User: What surface does this nanobody cover on its target, a LysR family transcriptional regulator from the Pseudomonas syringae group?

Target: MTITRTAWPCWSEAILRSKSEPQGRVVISCPPALAAMGFNETIARFAAEHPKVQIQVESTNRRVDPLTENIDIALRVRFPPLEDDGLVVKKLGHSAQRLVARADLAARLSATPSLDALSTLPSLDMPSSNHEHRWLLETQPGHYAEIRHTPRLISSDLDMMLQAALQGVGVAQLPELIVREALQDGRLVELFSEHRPKCGIVHAVFASRRGLLPAVRGLLDVFETSFKELSLSPDSLYCSLNRTNSRIQDH

Starting nanobody: EVQLVESGGGLVQPGGSLRLSCAASGFALRYIIMSWVRQAPGKGLEWIGRILPNGNTNYNPSLKSLVTISRDNSKNTLYLQMNSLRAEDTATYYCARDLLAGSDDPFYGFDYWGQGTTVTVSS

Advisor: It covers two stretches of helix and loop, target Arg102 to Pro113 and Leu183 to Glu194, where alanines and larger nonpolar residues lie among charged ones. Every structure here, and every gain, loss or lack of change, is a computed estimate rather than a measurement. Numbering is sequential along each chain, not by an antibody scheme.

User: What happens with the binder mutations isoleucine 32 to tryptophan in CDR1, plus leucine 52 to aspartate and proline 53 to leucine in CDR2?

Advisor: Predicted binding is greatly reduced. In the baseline, the best design so far, Ile32 rests on target Ala106 and Ala107, Leu52 on target Asp185 and Gly186, and Pro53 on target Val189. The variant has no reliable pose, though an aspartate could plausibly repel target Asp185.

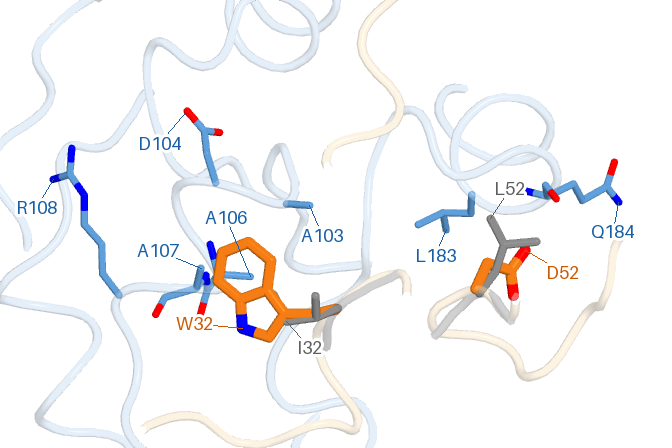
Isoleucine 32 to tryptophan and leucine 52 to aspartate on the baseline pose, with old side chains gray, new ones orange and target residues, including Ala107, blue. Each close-up shows one of several predicted models, with close polar atoms joined by dashes; the description keeps to bonds found in a majority of the models.

User: And leucine 99 to arginine with leucine 100 to glycine, in CDR3?

Advisor: This pair is expected to reduce affinity sharply. The leucines lie against target Asp104, Ala107 and Arg102. Their replacements cannot be placed confidently, but losing nonpolar surface may be costly.

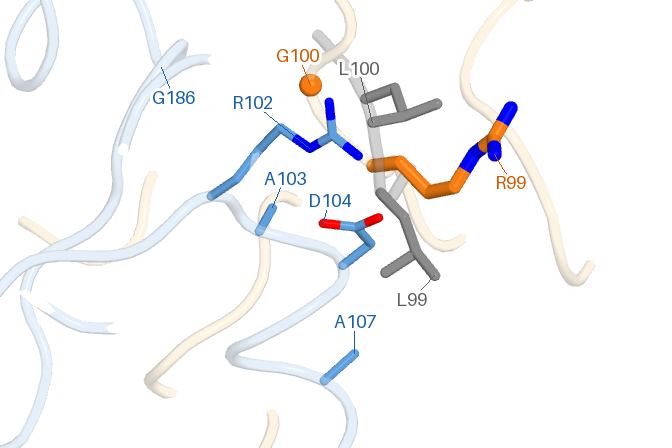
Leucine 99 to arginine and leucine 100 to glycine, near target Arg102 and Asp104.

User: What about arginine 30 to lysine with isoleucine 32 to tryptophan?

Advisor: Predicted binding is reduced. Arg30, in CDR1, forms a salt bridge with target Glu194. The new contacts are uncertain; lysine keeps the charge with less reach, and tryptophan may crowd the target's alanines.

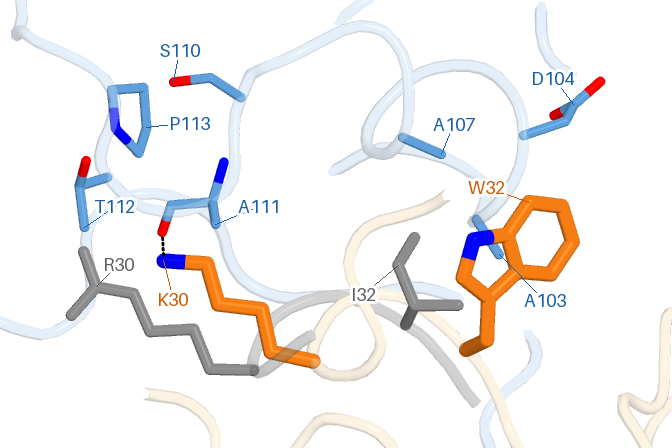
Arginine 30 to lysine and isoleucine 32 to tryptophan, with target Ala107 and Pro113.

User: Arginine 30 to glycine, leucine 52 to lysine and aspartate 98 to glutamate?

Advisor: The variant is predicted to bind far more weakly. No dependable pose emerges, but glycine cannot keep the salt bridge, and lysine replaces a nonpolar contact. Asp98, in CDR3, only grazes target Ala103.

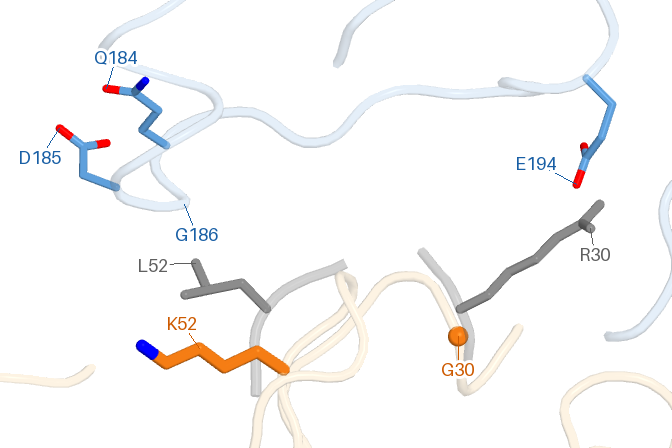
Arginine 30 to glycine and leucine 52 to lysine, near target Glu194 and Asp185.

User: How do tyrosine 31 to phenylalanine, arginine 97 to tyrosine and alanine 101 to phenylalanine fare?

Advisor: Together they greatly reduce predicted binding. Tyr31 nestles against target Leu109, Leu191 and Phe192 and hydrogen bonds to the Phe192 backbone, so its hydroxyl may matter. The CDR3 residues Arg97 and Ala101 scarcely reach the target, but without a trustworthy new pose, their mutations remain suspects too.

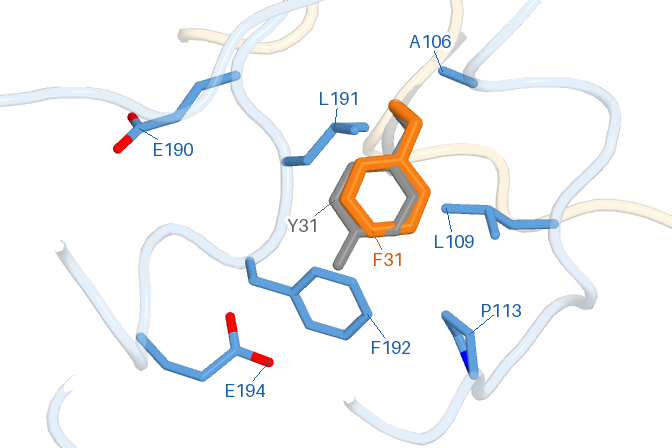
Tyrosine 31 to phenylalanine, beside target Leu109, Leu191 and Phe192.

User: And isoleucine 33 to tyrosine with leucine 52 to phenylalanine?

Advisor: Much weaker binding is predicted. Both original side chains sit against target Gly186. Aromatic rings may be too large so near the target's backbone, although their placement is unresolved.

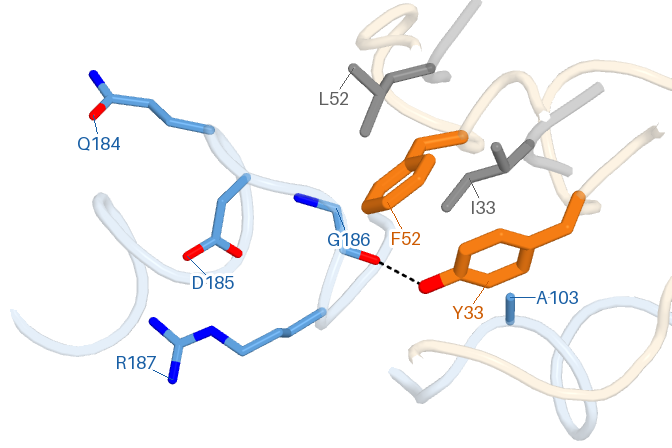
Isoleucine 33 to tyrosine and leucine 52 to phenylalanine, around target Gly186.

User: What of tyrosine 31 to leucine, isoleucine 32 to methionine and leucine 99 to arginine?

Advisor: Expected affinity falls steeply. This trial removes the tyrosine's ring and hydroxyl while changing two residues that lean on the target helix around Ala107. No convincing pose shows which matters most.

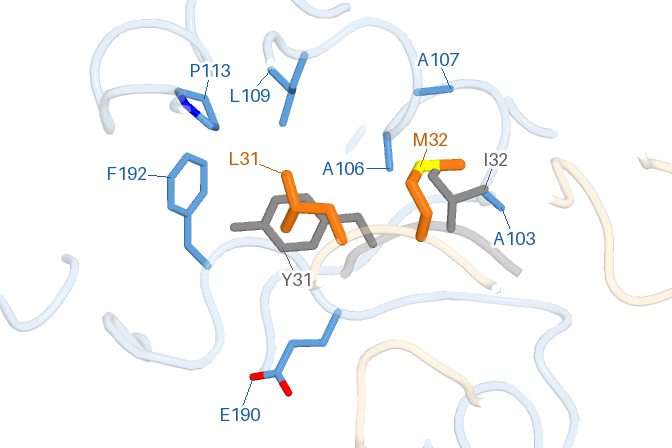
Tyrosine 31 to leucine and isoleucine 32 to methionine, near target Ala107 and Phe192.

User: Arginine 30 to histidine with tyrosine 31 to isoleucine?

Advisor: This design is predicted to bind more weakly. Its geometry is uncertain, but mostly neutral histidine is probably a poorer partner for target Glu194, and isoleucine has no hydroxyl to offer target Phe192.

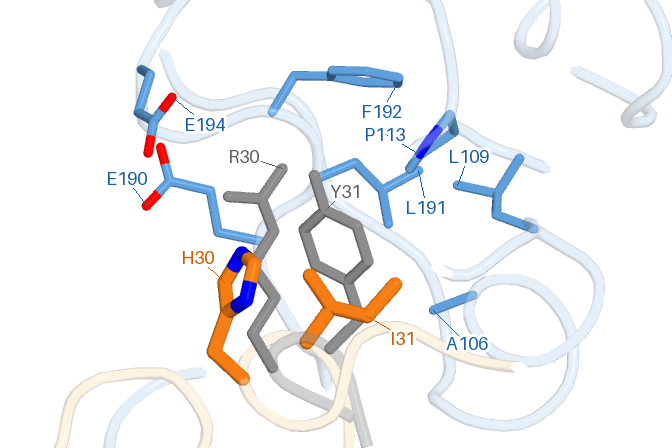
Arginine 30 to histidine and tyrosine 31 to isoleucine, near target Glu194 and Phe192.

User: What about alanine 28 to glutamine with arginine 97 to tryptophan?

Advisor: Predicted binding is strongly reduced. Ala28, in CDR1, touches target Ala111, while Arg97 only brushes target Ala107. These modest contacts do not explain the drop, and the variant cannot be positioned reliably.

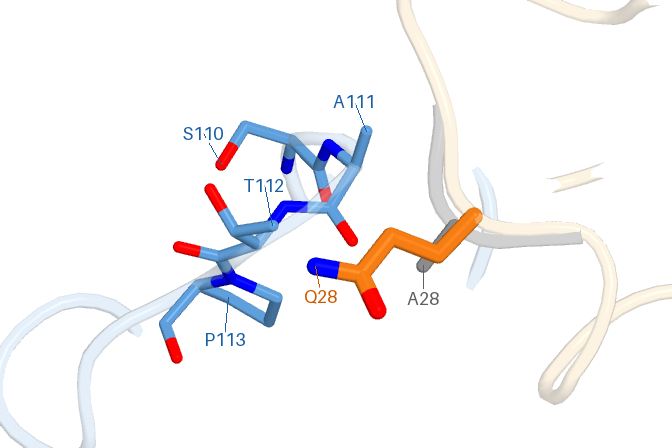
Alanine 28 to glutamine on the baseline pose, beside target Ala111.

User: And alanine 28 to phenylalanine with alanine 101 to methionine?

Advisor: Predicted binding is improved, and both mutations enter the baseline. Phe28 reaches target Pro113 and makes a backbone hydrogen bond with target Ser110. Met101 lies against target Arg102, whereas alanine only skims target Asp185 to Arg187. Nearby, binder Leu100 moves from target Arg102 to Gly186. Added packing may help, but neither mutation is tested alone.

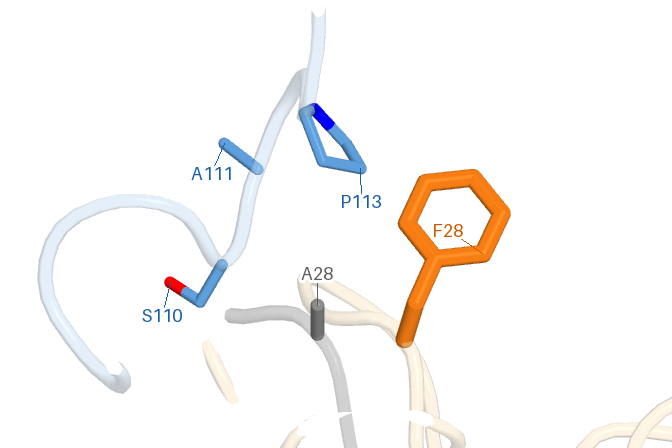
Alanine 28 to phenylalanine, with target Ser110, Ala111 and Pro113.

User: What follows from phenylalanine 28 to alanine, aspartate 98 to threonine and phenylalanine 110 to isoleucine?

Advisor: The combination is expected to enhance affinity and becomes the baseline. Ala28 returns to target Ala111, Thr98 still only grazes target Ala103, and binder position 110, in CDR3, has no lasting target contact either way. The pose shifts, with Tyr31 regaining its hydrogen bond to target Phe192 and Ile32 meeting target Ala103, so the benefit may be indirect.

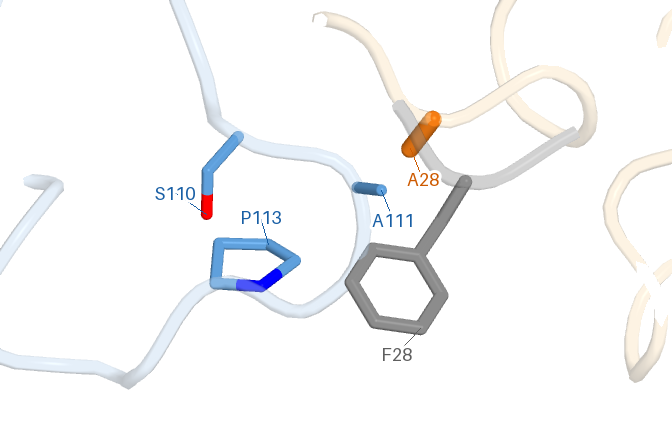
Phenylalanine 28 to alanine, with target Ser110, Ala111 and Pro113.

User: Isoleucine 32 to glutamine with threonine 98 to alanine?

Advisor: This variant is predicted to bind more tightly, and both mutations carry forward. Gln32 keeps isoleucine's contact with target Ala107 and turns packing against target Ala103 into a hydrogen bond to its backbone. Ala98 loses threonine's faint contact, while binder Leu99 gains a backbone hydrogen bond with target Asp104. These bonds may anchor the binder on the helix, though either mutation could be responsible.

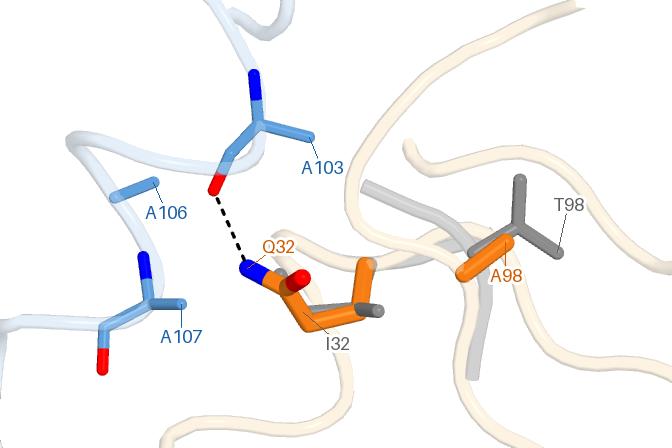
Isoleucine 32 to glutamine and threonine 98 to alanine, near target Ala103 and Ala107.

User: How about alanine 28 to phenylalanine with proline 53 to leucine?

Advisor: Predicted binding is greatly reduced. In the baseline, Ala28 meets target Ser110 and Ala111, and Pro53 meets target Val189; the variant has no credible pose. Because Phe28 appears in an earlier improvement and Leu53 only in losses, suspicion falls on replacing proline, although the baseline has since changed.

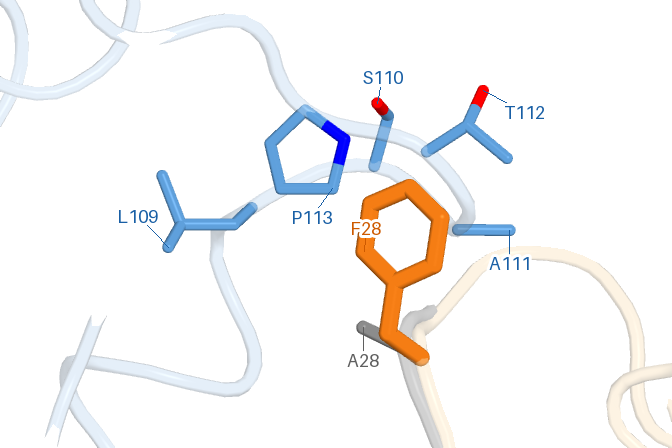
Alanine 28 to phenylalanine on the baseline pose, beside target Ser110 and Ala111.

User: And phenylalanine 27 to glycine with glutamine 32 to methionine?

Advisor: They are expected to reduce affinity substantially. Position 27 skims target Leu109 to Ala111 before and after, but glycine may loosen CDR1. Met32 loses glutamine's hydrogen bond and packing, and a new contact between binder Ile33 and target Ala103 apparently fails to compensate.

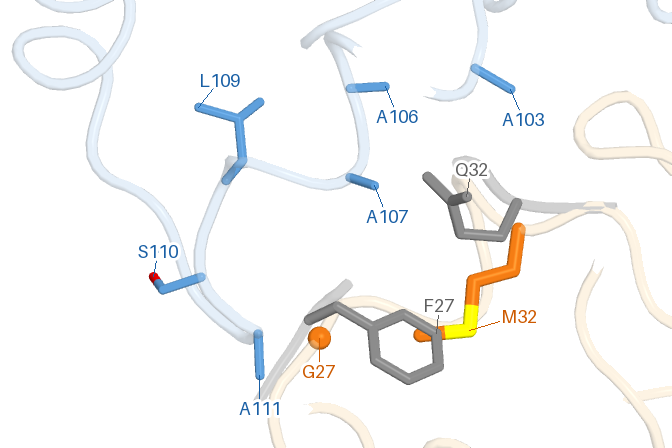
Phenylalanine 27 to glycine and glutamine 32 to methionine, near target Ala103 and Leu109.

User: Which design is best overall?

Advisor: The one carrying Gln32, Ala98, Met101 and Ile110. It is predicted to bind far more tightly than the start, with moderate confidence in its interface.

Best design: EVQLVESGGGLVQPGGSLRLSCAASGFALRYQIMSWVRQAPGKGLEWIGRILPNGNTNYNPSLKSLVTISRDNSKNTLYLQMNSLRAEDTATYYCARALLMGSDDPFYGIDYWGQGTTVTVSS

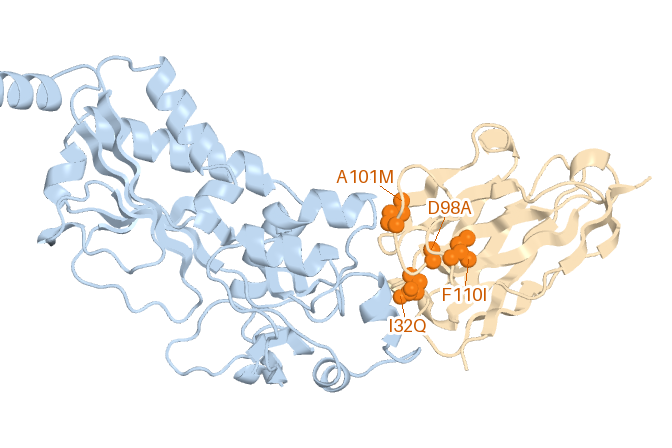
The whole complex, target pale blue and binder pale orange, with side chains that differ from the start as orange spheres.

User: What does this target want from a binder?

Advisor: In CDR1, the predictions favor arginine at 30 for target Glu194, tyrosine at 31 for the target's nonpolar patch and Phe192 backbone, and glutamine at 32 for the target's Ala103 backbone. In CDR2, they favor Leu52 and Pro53 against target Asp185 and Val189. In CDR3, nonpolar Leu99, Leu100 and Met101 cover target Asp104, Arg102 and Gly186.

They disfavor tryptophan or methionine at binder position 32, charged or aromatic residues at 52, arginine at 99, and replacing Arg30, Tyr31, Pro53 or Arg97. Since every trial combines mutations, each preference remains an inference.